Designing a nanobody against the glycine betaine monooxygenase reductase subunit

The target is this subunit, BmoB, from Chromohalobacter israelensis: MTQNFFNPVTTQTWTNGRHNVRCVKVIQETWDVRTFCFMADQPVLFFFKPGQFVTLELEIDGEAVMRSYTISSSPSVPYSFSITVKRLPDGRVSNWLHENLQVGSELVVHGPVGDFNVIDYPADKVLMLSGGVGVTPLMSMTRWFFDTNANVDLQFVHSARTPRDIIFHRELEHIFSRIPDFRLHIVCERGDESGEPWAGFRGYLAQAMLELMVPDYLEREIFCCGPTPYMKAVKQVLKSNGFDMSHYHEESFGATPADVRADVEELAEQAEAEMEAVDTADMLQVEFSNSGKSIRIMPEETVHAAAAKLGLHIPKACGMGICGTCKVKKLAGEVTMEHNGGITEEDEADGYILSCCSTPKSHVAIEF

The starting nanobody, numbered sequentially like the target rather than by an antibody scheme, is: EVQLVESGGRLVRTGGSLRLSCAASGFTFDYYSMGWFRQAPGKEREVVAAISSEGGYTWHADFVKGRFTISRDNAKNTVYLQMNSLKPEDTAVYYCAREDSYYFGESDYWGQGTQVTVSS

The two are predicted to dock like this:
Amino acid sequence: MTQNFFNPVTTQTWTNGRHNVRCVKVIQETWDVRTFCFMADQPVLFFFKPGQFVTLELEIDGEAVMRSYTISSSPSVPYSFSITVKRLPDGRVSNWLHENLQVGSELVVHGPVGDFNVIDYPADKVLMLSGGVGVTPLMSMTRWFFDTNANVDLQFVHSARTPRDIIFHRELEHIFSRIPDFRLHIVCERGDESGEPWAGFRGYLAQAMLELMVPDYLEREIFCCGPTPYMKAVKQVLKSNGFDMSHYHEESFGATPADVRADVEELAEQAEAEMEAVDTADMLQVEFSNSGKSIRIMPEETVHAAAAKLGLHIPKACGMGICGTCKVKKLAGEVTMEHNGGITEEDEADGYILSCCSTPKSHVAIEF
Amino acid sequence: EVQLVESGGRLVRTGGSLRLSCAASGFTFDYYSMGWFRQAPGKEREVVAAISSEGGYTWHADFVKGRFTISRDNAKNTVYLQMNSLKPEDTAVYYCAREDSYYFGESDYWGQGTQVTVSS
């Protein structure tokens, strides 16, 4: 039997796509919430942007079902990834997972994907707003900030029904007690059914309460996740107080409701108007053959940036041509590659390039 | 089995009022956020309003804000949509749904809907 070991220098990271994974651990977080940890059978590093999600491909009662869950683990420990699932009474997917997913279970996931993440929106001052199990992507972000010693002023406001429903409560208290610039605020709708008083804030998150907890909330980059009515209510409070919504980010996945669809259509109209104003004579096509996607970019844009515009995830660590994590195979065309030792002459001879520091000189095709 | 039964839709004059009800059964109603959706002929279904499991958070789409109010009575397992100042463009089949994910676009169960027609 041959054992496969992680080699952090050469073990490949996963990319957006379809993956076979195996459950390796199940953790009971609260009376109705579990965390499921997954690994691949071959060594894989599960890097992602904290806040991103996967979509589970399941079969329930003979029917194919797809359901998205945010990755609750941090990419700072990339040897596995986790999702955290609240069991809804009489819920179809959540109950099936709690009843059927155990250590050793195999399943298929799609991803990682999602624009809701802390990497793409760096800021010195952050506010996280979560309701219920919506804490999960924000927990990934918090673990990442803590594990990487991020220099960020972090305010975290979590809303739960009762004190026993606070997901990750002990770990949150631990993390937030250790960092002076980290502050945790918990709001419970009701007290504990056991009769013990809840000493923190009670009720529903409202503007007055938010002002008390985080007086400078209008100056922060805001990440929000929770049940749909919670997120919509938060958005309304922010808009009505003149918050610059370009600094507001919320989790959005699944089917497209009218509001989300209208936002997408508006962005598409803006993009189309900008394209009509741009002379495309100097643009070059970058084709990604495995995905079947292509885009025209300016010659000074990188292959990695082209992939990102198409929603394709090419791994990138240093971005300066040193580490080699952005290496992809070029099938056709020519690029200018300015690297700092992150690629060997043998790799170049075999058609590989570093996408993060490669710009097109012609139309190119990438095996990705 | 999970059931959602909408009622109260009818023909009403422009400027009129109407209250829709959705009776829920077969599940633990107060654990779920609920929403109202509508679908006009030839158009895609759109979310109208949403309410959290215990009613503390409500939201209404901009095209109905100030005119429609979502509410729920967890003792009766019922969600309501009070519709005031109705316009002809509010004509649609109205559906209630429960949230089976963070986002109302992922609902495993839908009712049959109730027709609302607003005449000029």

The site mixes nonpolar patches with charged side chains. Initially, the binder's CDR1 loop lies against target Leu88 and Pro89, CDR2 covers target Pro229 and its surroundings, and CDR3 reaches target Arg67, Val133 and Phe253. All structures and outcomes here are computed predictions, not assay measurements. Each variant mutates the running best nanobody.

The first variant makes Tyr102→Leu in CDR3, where the tyrosine rests on target Val133 and Phe253 and hydrogen-bonds to Thr136. The predicted effect is probably negative, so the starting design stays. In a shifted pose, leucine meets target Lys86, Leu88 and Val133, perhaps without making up for the lost polar group.

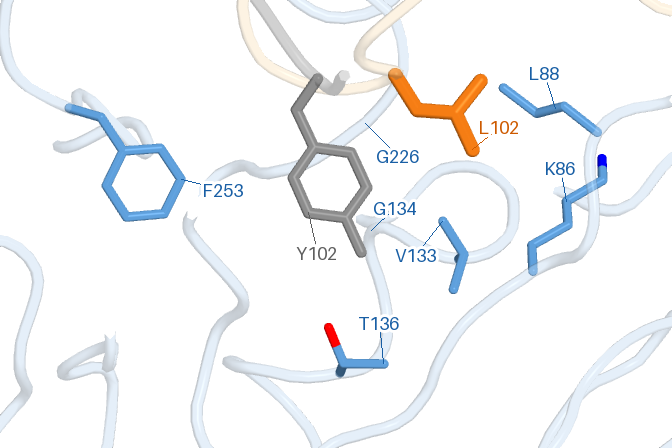
Tyr102→Leu is shown near target Val133, Thr136 and Phe253, with the old side chain gray, the new one orange and target residues blue. Only one of the repeated predictions is pictured each time, with dashes for its possible hydrogen bonds; only those that persist from model to model count as bonds in the text.

Next, Tyr102→Glu comes with Phe27→Arg in CDR1 and Ser107→Tyr in CDR3. Phe27 grazes target Asp90, and Ser107 has no stable partner. Predicted binding is greatly improved, and all three are kept. The pose shifts, Glu102 hydrogen-bonds to target Tyr69, and binder Thr28 and Arg98 gain polar links to target Asp90. Arg27 and Tyr107 make little or no contact, but no mutation is isolated.

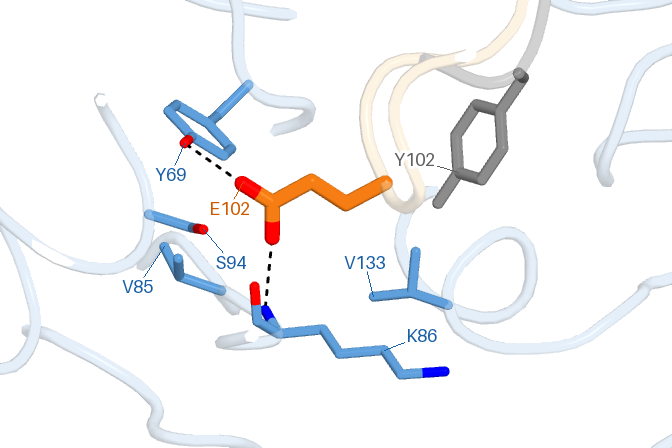
Tyr102→Glu appears near target Tyr69 and Lys86, with the old binder overlaid on the new pose.

Tyr31→Ile in CDR1 and Trp59→Gln in CDR2 replace rings lying against target Leu88 and Lys232, respectively. Predicted binding is reduced, and both are dropped. Isoleucine touches target Pro89 and glutamine still reaches Lys232, so the cost may be lost aromatic surface at either position.

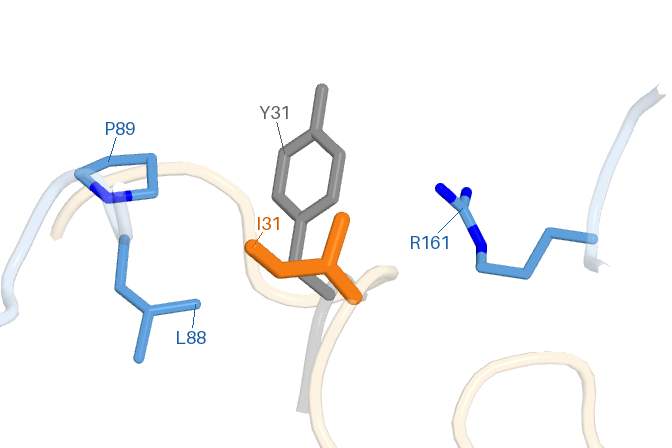
Tyr31→Ile is shown with target Leu88, Pro89 and Arg161.

Arg27→Phe and Glu102→Tyr restore two starting residues, replacing an unengaged arginine and the partner of target Tyr69. The predicted effect is strongly negative, and neither is retained. No reliable pose emerges, so contacts cannot explain the loss, although Tyr107 alone evidently cannot sustain the earlier gain.

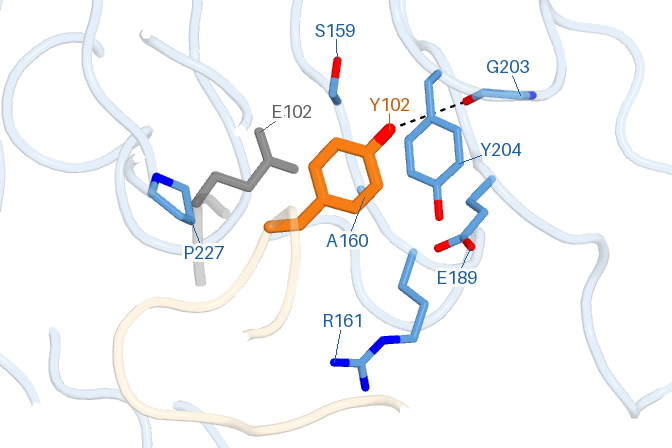
Glu102→Tyr appears near target Arg161, Glu189 and Tyr204, with the old binder overlaid on the new pose.

Tyr32→Met changes a CDR1 residue that touches target Leu88 and hydrogen-bonds to Asp90, while Ile51→Phe enlarges a CDR2 residue brushing target Pro229. Predicted binding is sharply reduced, and the pair is discarded. The binder cannot be placed with confidence, leaving the cause unresolved.

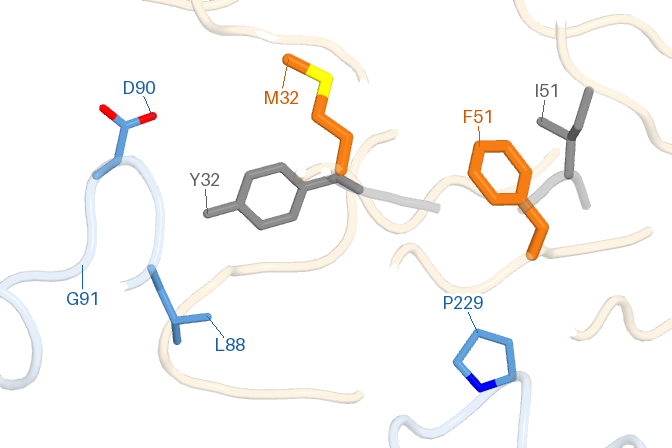
Tyr32→Met and Ile51→Phe are shown with target Leu88, Asp90 and Pro229.

Ala50→Asp alters a CDR2 contact with target Pro229, and Tyr109→His alters an unengaged CDR3 residue. The predicted effect is positive, giving a new running best. Asp50 keeps the proline contact and forms a salt bridge with target Lys232. Since His109 finds no partner, this charge pair is the likelier cause.

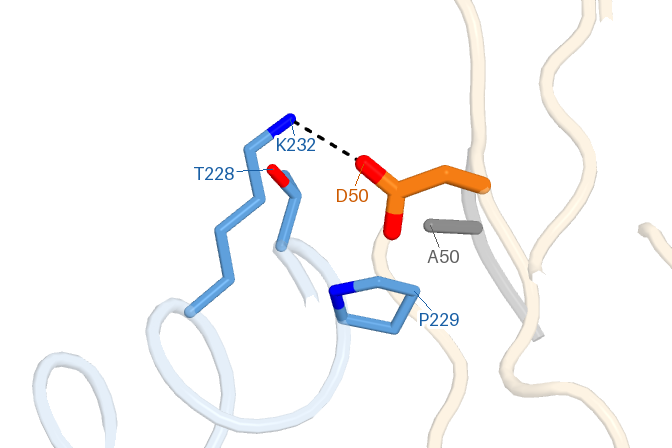
Ala50→Asp is shown with target Thr228, Pro229 and Lys232.

Gly35→Ser, Ser53→Trp and Tyr103→His span all three loops. Gly35 makes no lasting contact, Ser53 grazes target Arg161, and Tyr103 engages target Arg67, Ser68 and Phe253. Predicted binding is essentially unchanged, so the running best stands. Trp53 lies against target Arg161 and hydrogen-bonds to Glu189, while His103 hydrogen-bonds to target Arg67. Lost CDR1 contacts with target Leu88 and Asp90 may offset these gains.

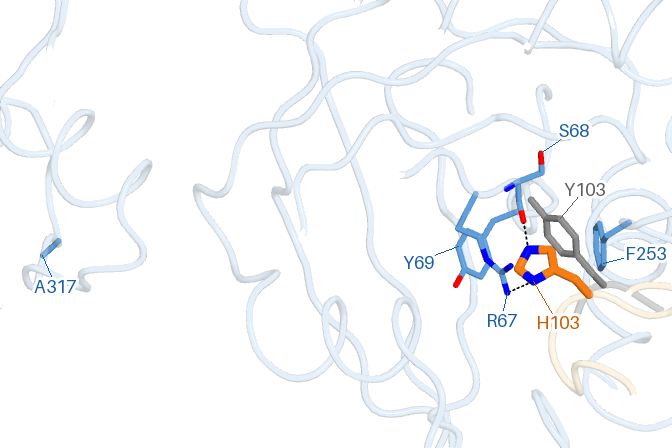
Tyr103→His is shown with target Arg67, Ser68, Tyr69 and Phe253.

Another variant combines Arg27→Phe, Gly35→Ser and Ser53→Asp; of the old residues, only Ser53 even brushes the target. The predicted effect is neutral, and nothing is kept. Asp53 pairs with target Arg161 but also approaches Glu189, so attraction and repulsion may cancel.

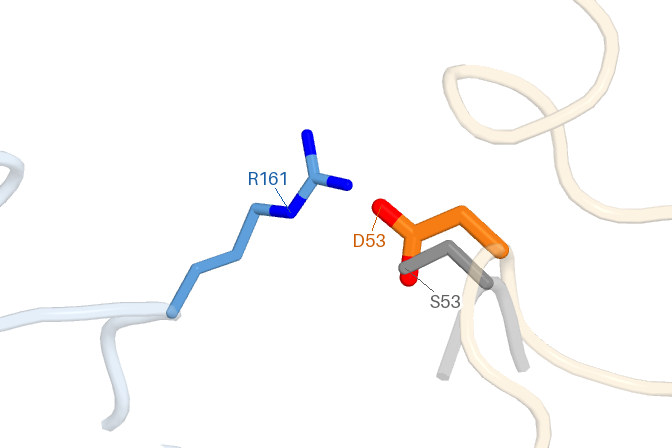
Ser53→Asp is shown beside target Arg161.

Arg27→Phe, at a position without steady contact, now joins Gly35→Ser, Ser53→Trp and Tyr103→His. Predicted binding is improved, and all four carry forward. Phe27 rests on target Asp90, while Trp53 and His103 again hydrogen-bond to target Glu189 and Arg67. Only Phe27 separates this variant from the neutral tryptophan-containing triple, yet the set with Phe27 and Asp53 brings no gain, so its value seems to depend on context.

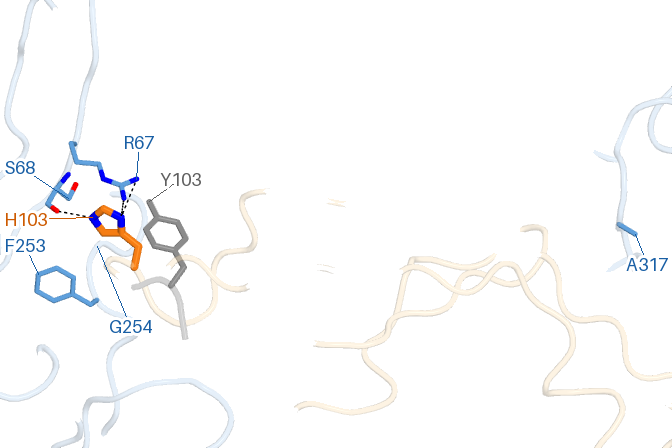
Tyr103→His is shown with target Arg67, Ser68 and Phe253.

Asp30→Glu, Glu54→Asp and Gly55→Ser follow. The backbone of Asp30 in CDR1 hydrogen-bonds to target Arg161; in CDR2, Glu54 pairs with target Arg190 and Gly55 is unengaged. A slightly positive predicted effect makes this the running best. The shorter Asp54 keeps the salt bridge and adds packing and a hydrogen bond with target Tyr204, perhaps just outweighing repulsion from target Glu189.

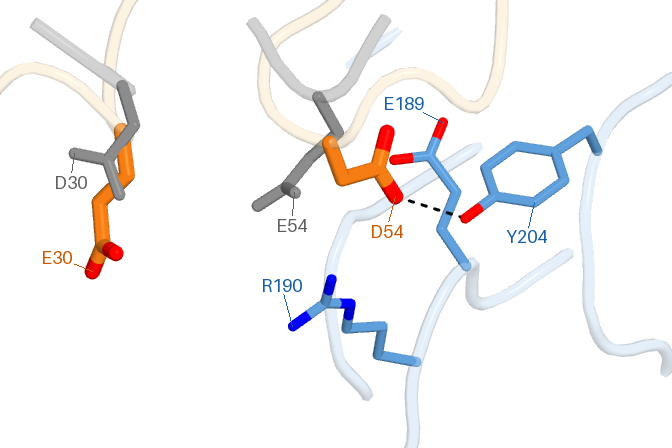
Glu54→Asp and Asp30→Glu are shown with target Glu189, Arg190 and Tyr204.

Glu30→Asp shortens a residue skimming target Arg161, and Tyr31→Phe removes the hydroxyl from a ring on target Pro89. Predicted binding stays about level, and neither is adopted. Asp30 regains its backbone bond, and Phe31 preserves the tyrosine's contacts, suggesting that the hydroxyl is dispensable here.

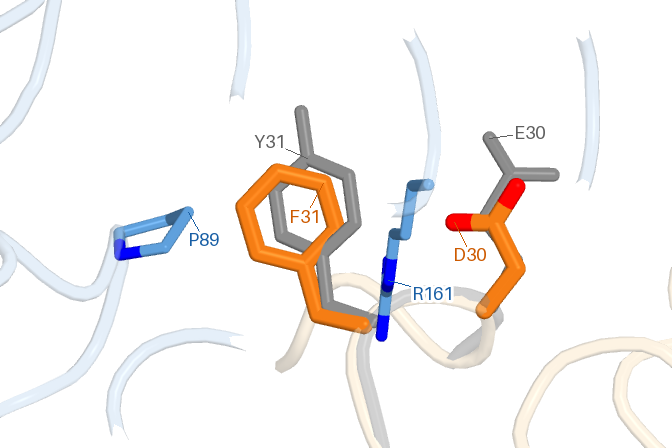
Tyr31→Phe and Glu30→Asp appear near target Pro89 and Arg161, with the old binder overlaid on the new pose.

Glu30→Asp is then paired with Tyr107→Phe, at a ring that only grazes target Thr228. With predicted binding unchanged, the running best holds. Asp30 again bonds through its backbone to target Arg161 and Phe107 has no stable partner, so both positions look peripheral.

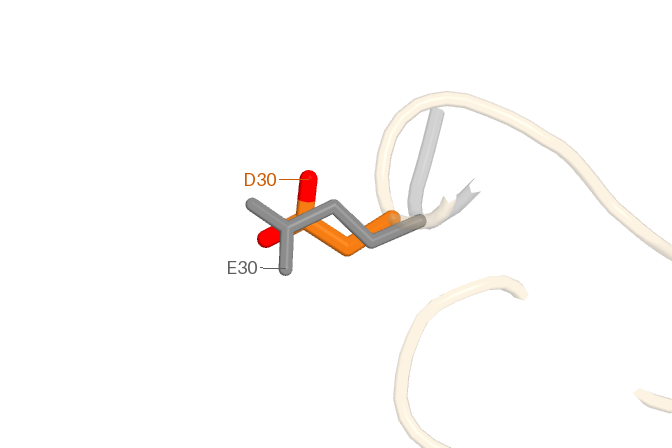
Glu30→Asp is shown with no target residue close enough to draw.

Ser52→Met, Gly56→Thr and Tyr57→Met in CDR2 accompany Phe104→His in CDR3. Ser52 touches target Pro229 and Gly56 brushes target Tyr204. Tyr57 sits among target Tyr204, Pro229, Tyr230 and Ala233, hydrogen-bonding to the Leu205 backbone, while Phe104 covers target Val133 and Cys225 through Pro227. Predicted binding is greatly reduced, and the set is rejected. Met57 still packs but lacks the hydrogen bond, and the more polar His104 leaves target Val133 and Cys225. Either loss could matter, as could added bulk at 52 and 56.

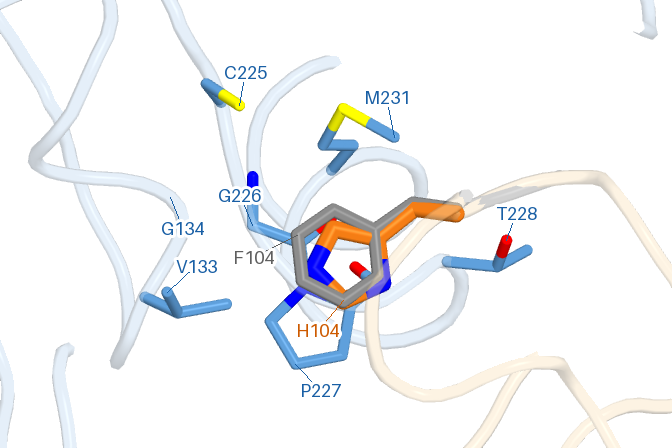
Phe104→His is shown with target Val133, Cys225, Gly226 and Pro227.

The next variant makes Phe27→Arg, Glu30→Asp, Trp53→Tyr, Thr58→Val and Ser101→Ala. Phe27 touches target Asp90, Glu30 skims target Arg161, Trp53 engages target Arg161, Glu189 and Arg190, Thr58 has no partner, and Ser101 meets target Leu88. The predicted effect is positive, and all five are kept. Tyr53 and Ala101 preserve the old contacts, and binder Thr28 settles against target Pro89 and Asp90, although Asp54 loses its salt bridge. The closer fit of Thr28 may help, but no single mutation can be credited.

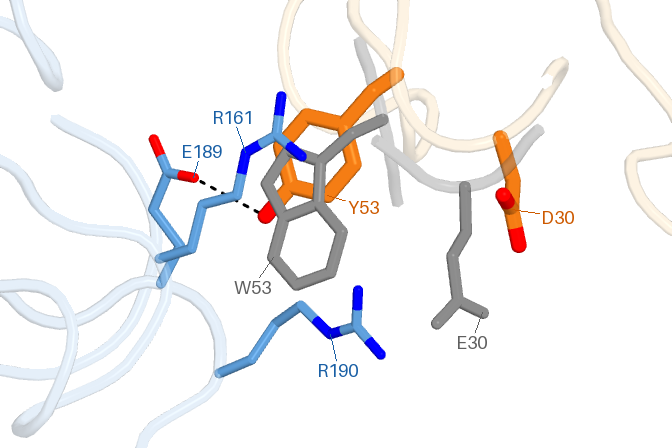
Trp53→Tyr and Glu30→Asp are shown with target Arg161, Glu189 and Arg190.

In CDR3, Ala101→Ser changes a contact with target Leu88, and Glu106→Asp shortens an acid lightly touching target Phe253, Gly254 and Thr256. Predicted binding is much the same, so neither is taken up. Both replacements keep these contacts, which may explain the tolerance.

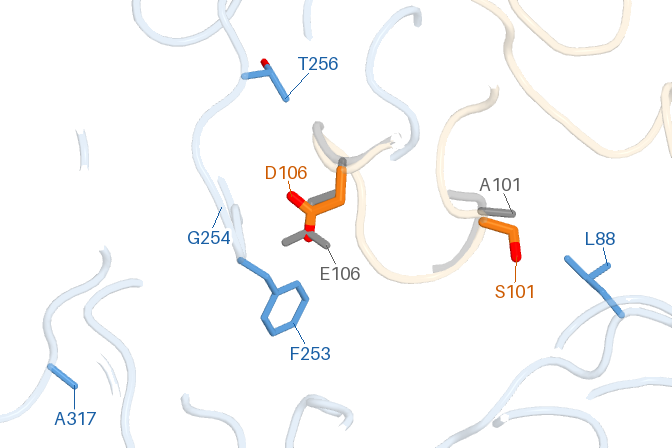
Glu106→Asp and Ala101→Ser are shown with target Leu88, Phe253 and Thr256.

Gly56→Met and Tyr57→Val revisit the glycine beside target Tyr204 and the ring bonded to target Leu205. The predicted effect is large and negative, and both are discarded. Met56 leans on target Tyr204, but Val57 loses target Leu205, Tyr230 and Ala233. A short side chain probably cannot fill the tyrosine's place, though losing glycine's flexibility may also hurt.

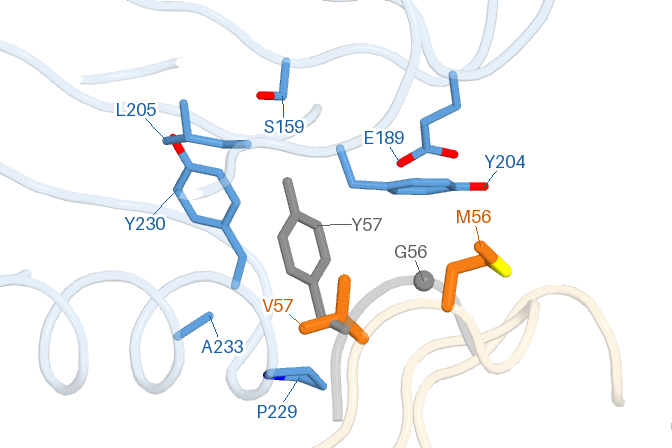
Tyr57→Val and Gly56→Met are shown with target Tyr204, Leu205, Pro229 and Tyr230.

Tyr31→Met and Ala101→Val change two neighbors of target Leu88, of which the tyrosine also touches target Pro89 and hydrogen-bonds to Lys86. Predicted binding is effectively unchanged, and the running best remains. Met31 keeps target Pro89 and a backbone bond to Arg161, while Val101 keeps target Leu88, suggesting that a ring at 31 is not essential.

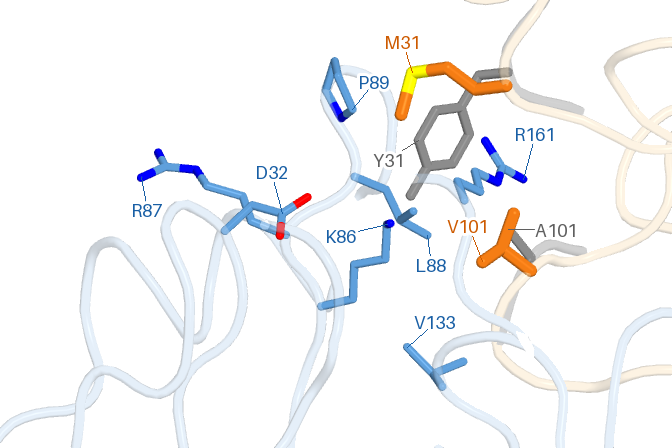
Tyr31→Met and Ala101→Val are shown with target Lys86, Leu88, Pro89 and Arg161.

The overall best, with predicted binding greatly improved over the start, is the variant that introduces Tyr53: EVQLVESGGRLVRTGGSLRLSCAASGRTFDYYSMSWFRQAPGKEREVVADISYDSGYVWHADFVKGRFTISRDNAKNTVYLQMNSLKPEDTAVYYCAREDAEHFGEYDHWGQGTQVTVSS

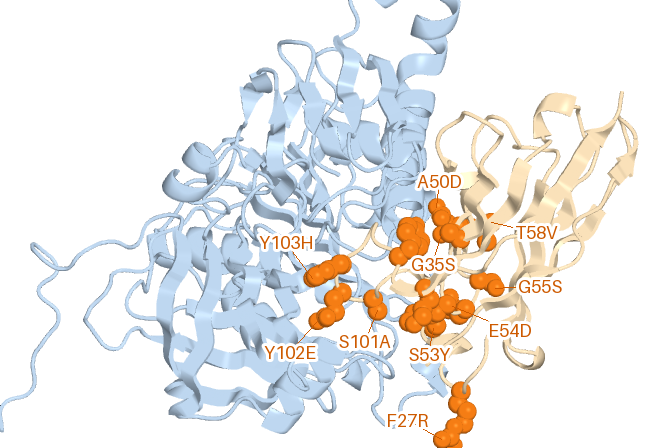
The final complex is shown with the target pale blue, the binder pale orange and side chains that differ from the start as orange spheres.

The predictions favor aromatic binder residues on this target's nonpolar patches: Tyr57 between target Tyr204 and the helix bearing Pro229, and Phe104 against target Val133 and Pro227. Around them, they favor matched polar groups, with Asp50 facing target Lys232, Glu102 and His103 near target Arg67, and Thr28, Tyr32 and Arg98 holding target Asp90. Position 53 suits a hydrogen-bonding ring that can lie along target Arg161 and reach Glu189. Most of these preferences are inferred from grouped mutations.

Binder positions 30, 101, 106 and 107 tolerate conservative changes. The predictions disfavor enlarging Gly56 while replacing Tyr57, replacing Tyr32 while enlarging Ile51, removing the rings at 31 and 59 together, and probably a nonpolar or aromatic residue at 102.